Nanobody substitutions against UPF0235 protein HKO70_01645

The target is UPF0235 protein HKO70_01645 from Acidimicrobiia.

Target sequence: MADPLRFEVRVRPRARSTSVGGTWGPADALVVSVTAPAVDGQGNRAVLKLLASALHVRPRQLSIASGAHHRSKVIELSDPPPGTRDRLEHLRVDPG

Starting nanobody, numbered sequentially along the chain: QVQLVESGGGLVQAGGSLRLSCAASGFTISGYLARWYRQAPGKEREWVAAITSESGIPYYADSVKGRFTISRDNAKNTVYLQMNSLKPEDTAVYYCNVVRQGPDEGRENYWGQGTQVTVSA

Predicted structure:
């Protein structure tokens, strides 16, 4: 069982399309764009589903450790499979 | 103390090659995402290449794909950038960067001081 991984995300609501990638702010939070106008229980579920797809993990491995009602959130990934850190690092690379 | 030191820069004619090295001291680069950036005079710093921490998967900016190769040697605590088919447009100060998720939400992020690469026509 691998140790949990925690990382910051910044949610962009009301985007034209959903996406995961790039960084925001001094903590280099991973940007998650959603089409929904608000961040609530349904919005949080959409964010976790997008992250699970992008990281190739199951949604139940992801939870919000803090910031459930804020656009800046800390995500916890339990039991990350091999290569997950590489994928997270790839998503943060900002080509430009 | 903690330090990244770039080396291998210099003056080279267009079409030539250089190999940059980035040696870490005071910490081990194992577990860090490693990146190269460059900054030409009067321009913003731009990303050039990255290599992932676990599997060493490389990624490149479009402007350098096929010409540059990033690599790492964790045993030597060093990151490399092999630059082939150099163009005058590649002239810049090249910076090494390593980053990882630190304890809790913090990030550990270290930069070198840079090494000059000059490509003459």
């Amino acid at each position: 069982m691998a140790d949990p991984l925690r990382f910051e995300v910044r949610v962009r609501p009301r985007a034209r399309s959903t996406s995961v990638g790039g960084t925001w702010g001094p903590a280099d939070a991973l940007v998650v764009s959603v089409t929904a106008p608000a961040v609530d229980g349904q919005g949080n579920r959409a964010v976790l589903k997008l992250l699970a797809s992008a990281l190739h993990v199951r949604p139940r491995q992801l939870s919000i450790a803090s910031g459930a009602h804020h656009r800046s959130k800390v995500i916890e990934l339990s039991d990350p499979p091999p290569g997950t850190r590489d994928r997270l690092e790839h998503l943060r690379v900002d080509p430009g | 103390q903690v330090q990244l030191v770039e080396s291998g820069g210099g003056l080279v004619q267009a079409g030539g090659s250089l190999r940059l090295s980035c040696a870490a001291s005071g910490f081990t680069i194992s577990g860090y995402l490693a990146r190269w950036y460059r900054q030409a005079p009067g321009k913003e710093r731009e990303w050039v290449a990255a290599i992932t921490s676990e599997s060493g998967i490389p990624y490149y900016a479009d402007s350098v794909k096929g010409r540059f190769t990033i690599s790492r040697d964790n045993a030597k605590n060093t990151v490399y950038l092999q630059m082939n088919s150099l163009k005058p447009e590649d002239t810049a100060v090249y910076y090494c960067n390593v980053v990882r998720q630190g304890p809790d939400e913090g990030r550990e992020n270290y930069w070198g001081q840079g090494t000059q690469v000059t490509v003459s026509a």

All structures and binding effects here are computed and would need testing at the bench.

1. A50M+T52R, in CDR2, is predicted to diminish binding. In the starting nanobody, A50 rests against target V93, and T52 hydrogen bonds to target D86 on the same helix. The mutant has no reliable pose. Arginine could complement an aspartate, but both new side chains are much longer and may crowd the helix; their effects cannot be separated.

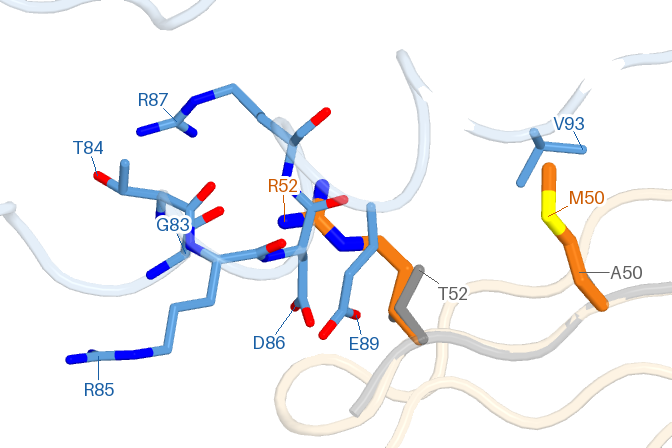
A50M+T52R overlaid on the earlier pose near target D86, E89 and V93, with old side chains gray, new ones orange and target residues blue. Each close-up shows one of several predicted models, with close polar atoms joined by dashes; the description keeps to bonds found in a majority of the models.

2. Y59Q, also in CDR2, gives a predicted loss. The tyrosine lies against target H90, whereas the glutamine mutant cannot be placed with confidence. A flexible amide probably offers the histidine a poorer surface than an aromatic ring does.

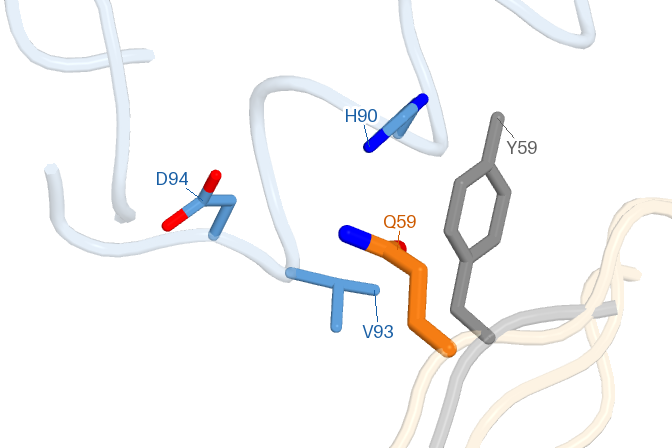
Y59Q beside target H90, V93 and D94.

3. With T52F+S55G in CDR2, predicted affinity decreases. Both original residues hydrogen bond to target D86, and S55 also does so through its backbone. The new binding mode is uncertain, but neither replacement has a hydroxyl, so the carboxylate plausibly loses hydrogen-bond donors.

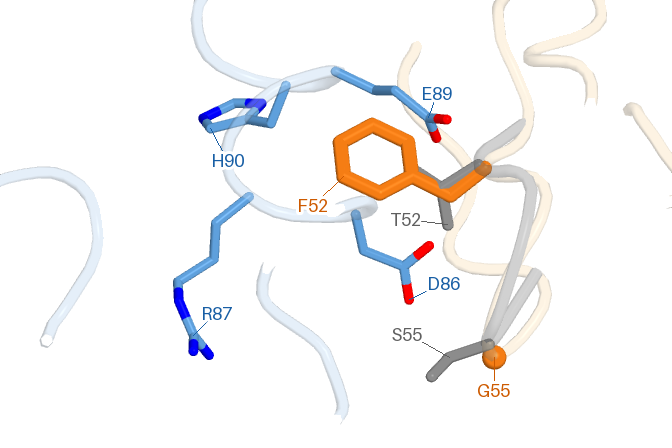
T52F+S55G overlaid on the earlier pose near target D86, R87, E89 and H90.

4. S55R is expected to reduce affinity. The serine's bonds to target D86 give way to a complex with no dependable pose. A positive charge is evidently no guarantee here: this CDR2 position seems to suit a short donor close to the backbone.

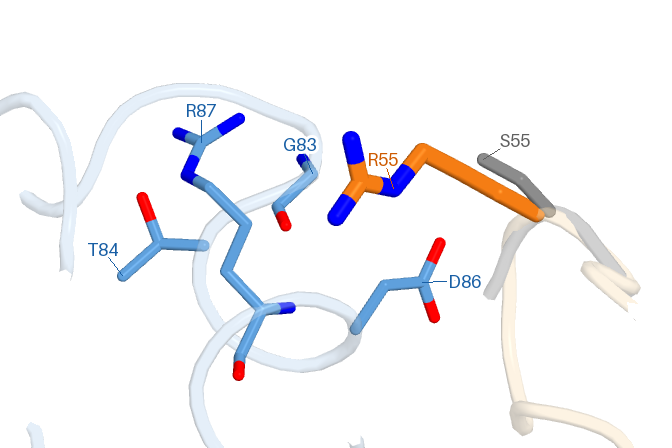
S55R overlaid on the earlier pose near target T84, D86 and R87.

5. Q101S, in CDR3, is predicted to boost binding. The glutamine hydrogen bonds to target R92, while the shorter serine bonds to D28 in a target loop. Nanobody P103 now meets the target strand residues R6, F7 and V74, and nanobody R107 moves away from the like charge of target R92. The smaller side chain may let CDR3 settle more favorably. This mutant becomes the incumbent.

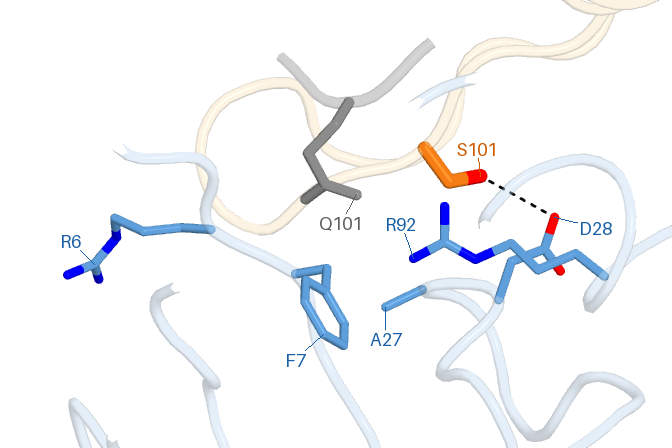
Q101S with target A27, D28 and R92.

6. S53D+S101G brings a large predicted loss. In the incumbent, CDR2's S53 hydrogen bonds to target E89 through both side chain and backbone, and CDR3's S101 bonds to target D28. No convincing pose emerges for the mutant. Aspartate would put a negative charge beside E89, and glycine removes the hydroxyl facing D28; either could contribute.

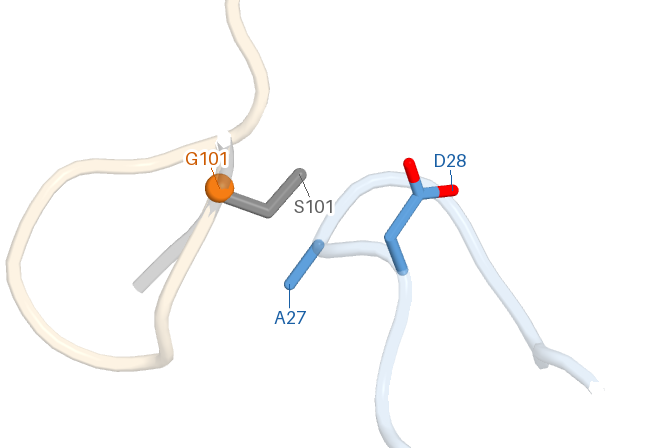
S101G overlaid on the earlier pose near target A27 and D28.

7. Predicted affinity decreases with R107I in CDR3. The arginine forms a salt bridge with target D28, which isoleucine cannot reproduce. The mutant's pose is unresolved, but losing this charge pairing is a likely cause.

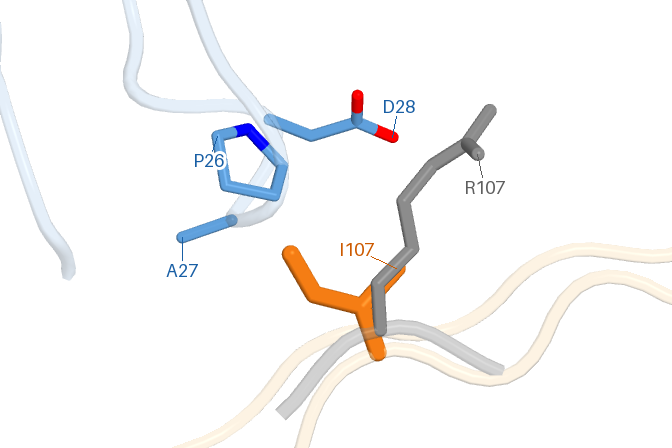
R107I overlaid on the earlier pose near target P26, A27 and D28.

8. P103I, in CDR3, is expected to enhance affinity. Isoleucine keeps proline's contacts with target R6, F7, E8 and V74 and adds a backbone-to-backbone hydrogen bond with R6. Proline lacks an amide hydrogen and constrains the chain, so replacing it probably helps CDR3 pair with the target strand. Elsewhere, nanobody R35 and V99 engage target D28 and R100 pairs with target E8, although Y59 loses a hydrogen bond to target H90. The incumbent now carries Q101S+P103I.

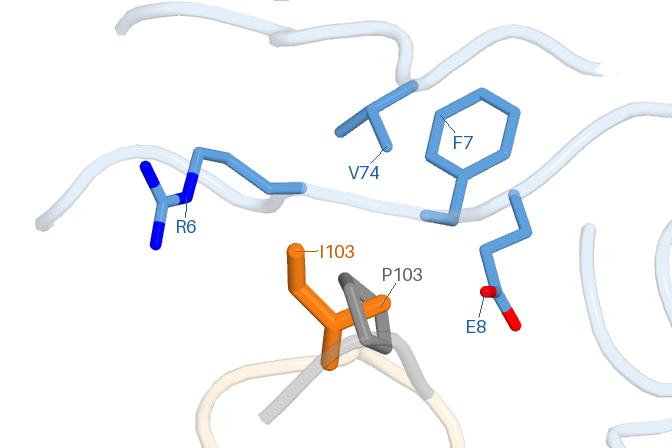
P103I against target R6, F7, E8 and V74.

9. L33A+G102F produces a large predicted gain. In CDR1, alanine keeps leucine's contact with target E89 but gives up V93, which nanobody R35 now touches. In CDR3, glycine only grazes the target, whereas phenylalanine nestles against target L5, R85 and L88, between strand and helix. Nanobody S101 gains a hydrogen bond to the backbone of target A27, and R107 replaces R100 as the partner of target E8. Bonds from nanobody E54 to target G83 and from R100 to target R92 are lost. Burying the ring is an attractive explanation, though neither substitution is tested alone. Both join the incumbent.

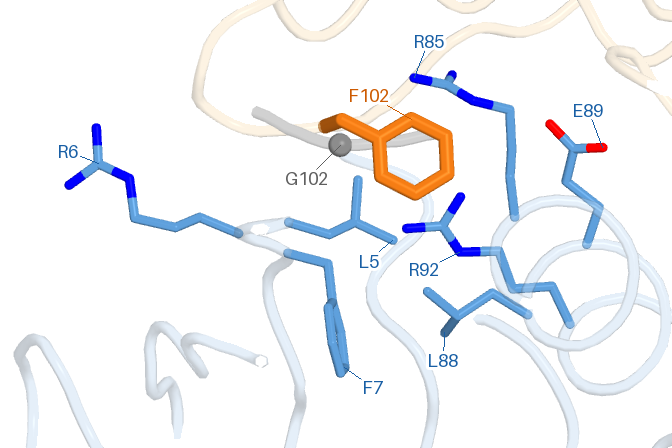
G102F among target L5, R85 and L88.

10. A33V is predicted to diminish binding. Valine touches target E89 just as alanine does, but nanobody T52 and S101 now also contact E89, and S101 loses its bond to the target A27 backbone. Even modest extra bulk in CDR1 appears to disturb the seating of CDR3.

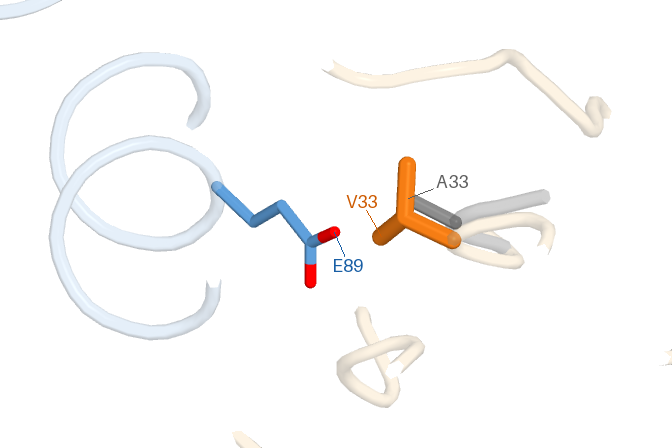
A33V beside target E89.

11. For R35H in CDR1, the result is a predicted loss. Arginine forms a salt bridge with target D28 and lies against V93; histidine merely brushes V93. Some hydrogen bonds return elsewhere, but nanobody A50, S101 and I103 lose contacts with target V93, A27 and V74, respectively. The shorter, mostly neutral histidine probably lacks the reach and charge for D28.

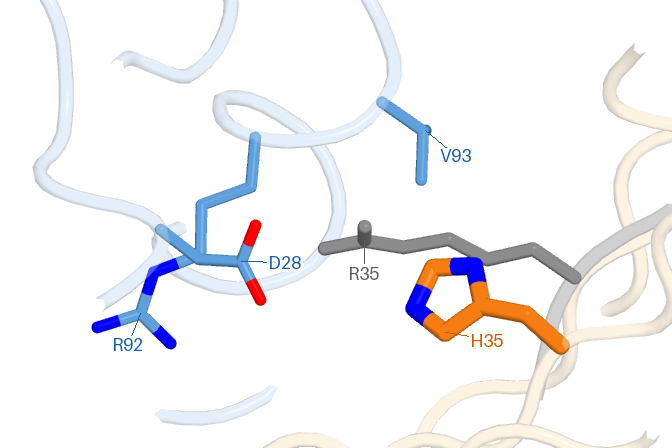
R35H with target D28, R92 and V93.

12. I57L+S101L is expected to reduce affinity. In CDR2, I57 leans on target D86, which leucine scarcely reaches. In CDR3, S101 hydrogen bonds to the target A27 backbone and, through its own backbone, to target R92. L101 trades these bonds for packing against target D28 and R92, and nanobody V99 loses touch with D28. Leucine seems a poor match for such polar surroundings, but I57L may share the responsibility.

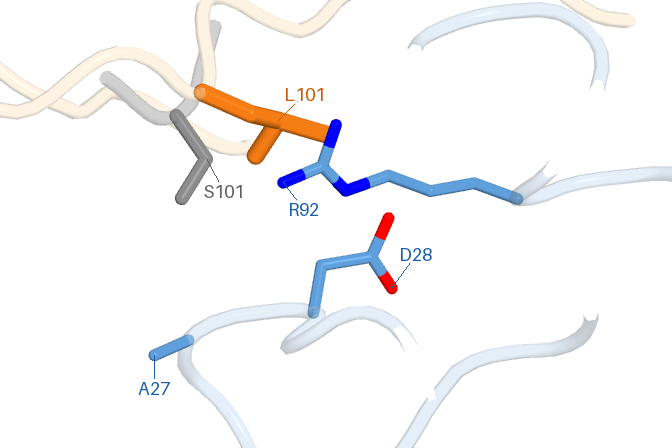
S101L with target A27, D28 and R92.

13. N109F, in CDR3, is predicted to diminish binding. Asparagine hydrogen bonds to the backbone of target P26. Phenylalanine instead lies across target A27 and D28, and nanobody V99 again parts from D28. The added surface apparently does not repay what is lost.

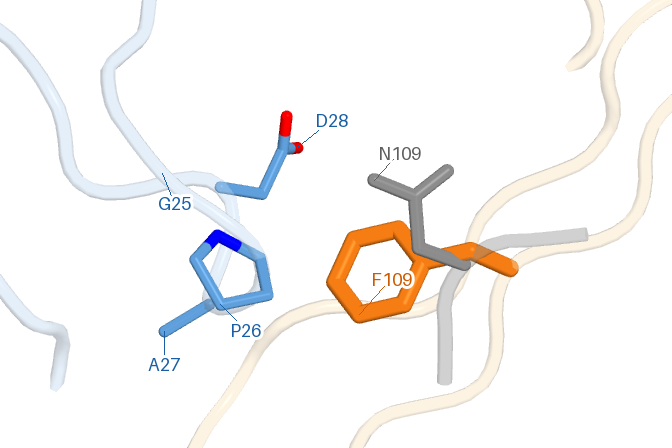
N109F beside target P26, A27 and D28.

14. With E54G+S101L, predicted affinity decreases sharply. Glycine keeps this CDR2 position's backbone bond to target D86 and removes a nearby negative charge, which looks helpful. L101 behaves as in mutant 12, exchanging hydrogen bonds for packing and costing V99 its contact with target D28. The contacts do not explain why this loss is larger; glycine may make CDR2 too flexible.

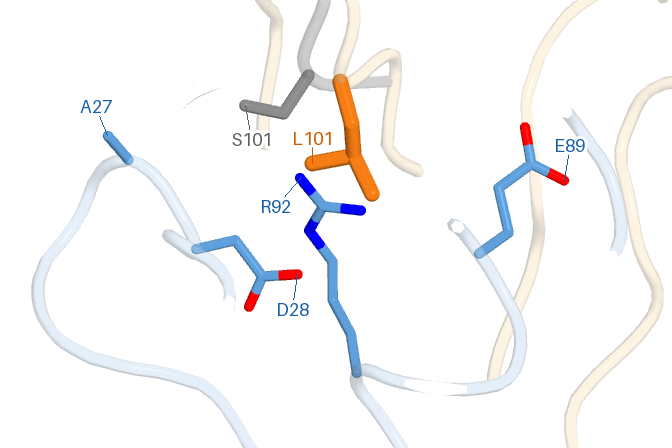
S101L with target A27, D28, E89 and R92.

15. A33K is expected to reduce affinity substantially. Lysine keeps the contact with target E89 and adds a salt bridge to target D28, while nanobody Y59 reaches target V93. However, nanobody R35 loses V93, T52 no longer packs against target D86, and S101 switches from target A27 to E89, as in mutant 10. The long side chain probably disrupts its neighbors more than its charge helps.

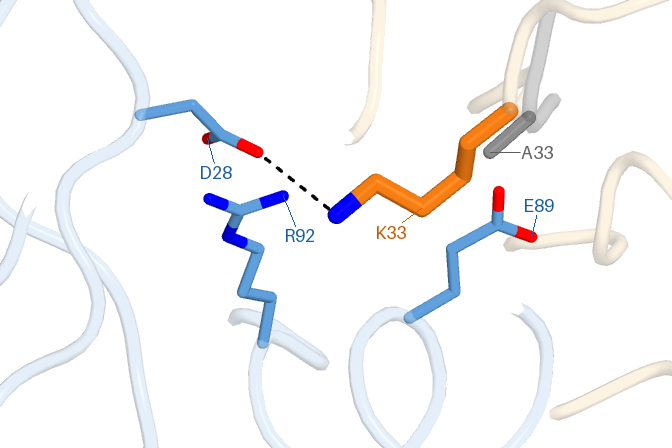
A33K with target D28, E89 and R92.

16. F102L+D104Y, in CDR3, yields a predicted loss. Leucine retains target L5 and R85 but misses L88, which phenylalanine reaches. Tyrosine replaces aspartate's salt bridge to target R6 with a hydrogen bond and packing, and nanobody S101 loses its bond to target A27. Poorer filling and weaker charge pairing are both plausible causes.

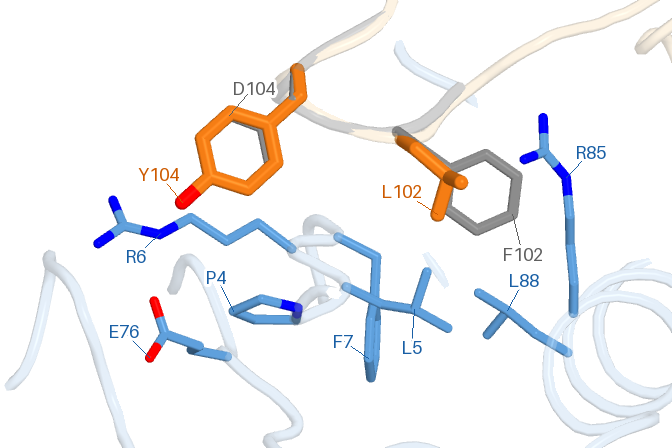
F102L+D104Y with target L5, R6, R85 and L88.

The best design overall is mutant 9, carrying L33A+Q101S+G102F+P103I. It has a confidently modelled interface and a large predicted gain over the start.

Final sequence: QVQLVESGGGLVQAGGSLRLSCAASGFTISGYAARWYRQAPGKEREWVAAITSESGIPYYADSVKGRFTISRDNAKNTVYLQMNSLKPEDTAVYYCNVVRSFIDEGRENYWGQGTQVTVSA

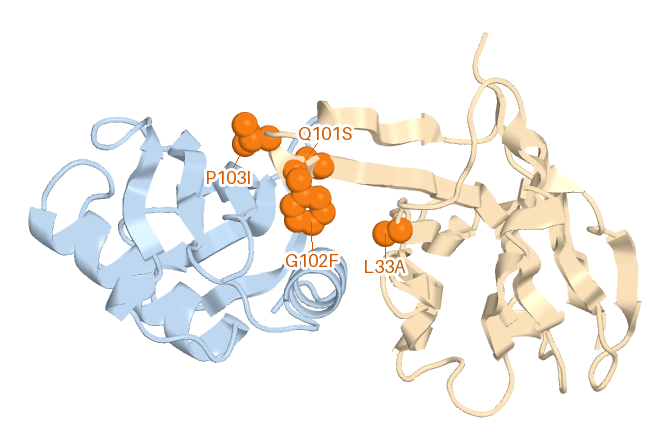
The final complex, with the target pale blue, the nanobody pale orange and side chains that differ from the start as orange spheres.

Along the target helix, the predictions favor small hydroxyl residues at nanobody positions 52, 53 and 55, facing target D86 and E89, and an aromatic residue at 59 against target H90. They favor alanine at 33 and arginine at 35, which spans target D28 and V93, with nanobody W47 and A50 also covering V93.

In CDR3, the predictions favor serine at 101 and asparagine at 109 for bonds to the target loop backbone, and isoleucine at 103 for pairing with the target strand. The best design also places F102 against target L5, R85 and L88, and pairs nanobody D104, E105 and R107 with target R6, R85 and E8, respectively. Support for residues changed only in pairs, including 52, 53, 102 and 104, is less direct.

The predictions argue against extra bulk at 33, long side chains or glycine in the CDR2 turn, an acid facing target E89, and hydrophobic replacements at 101, 107 or 109. A new salt bridge or packing contact tends not to pay when it costs the surrounding hydrogen bonds.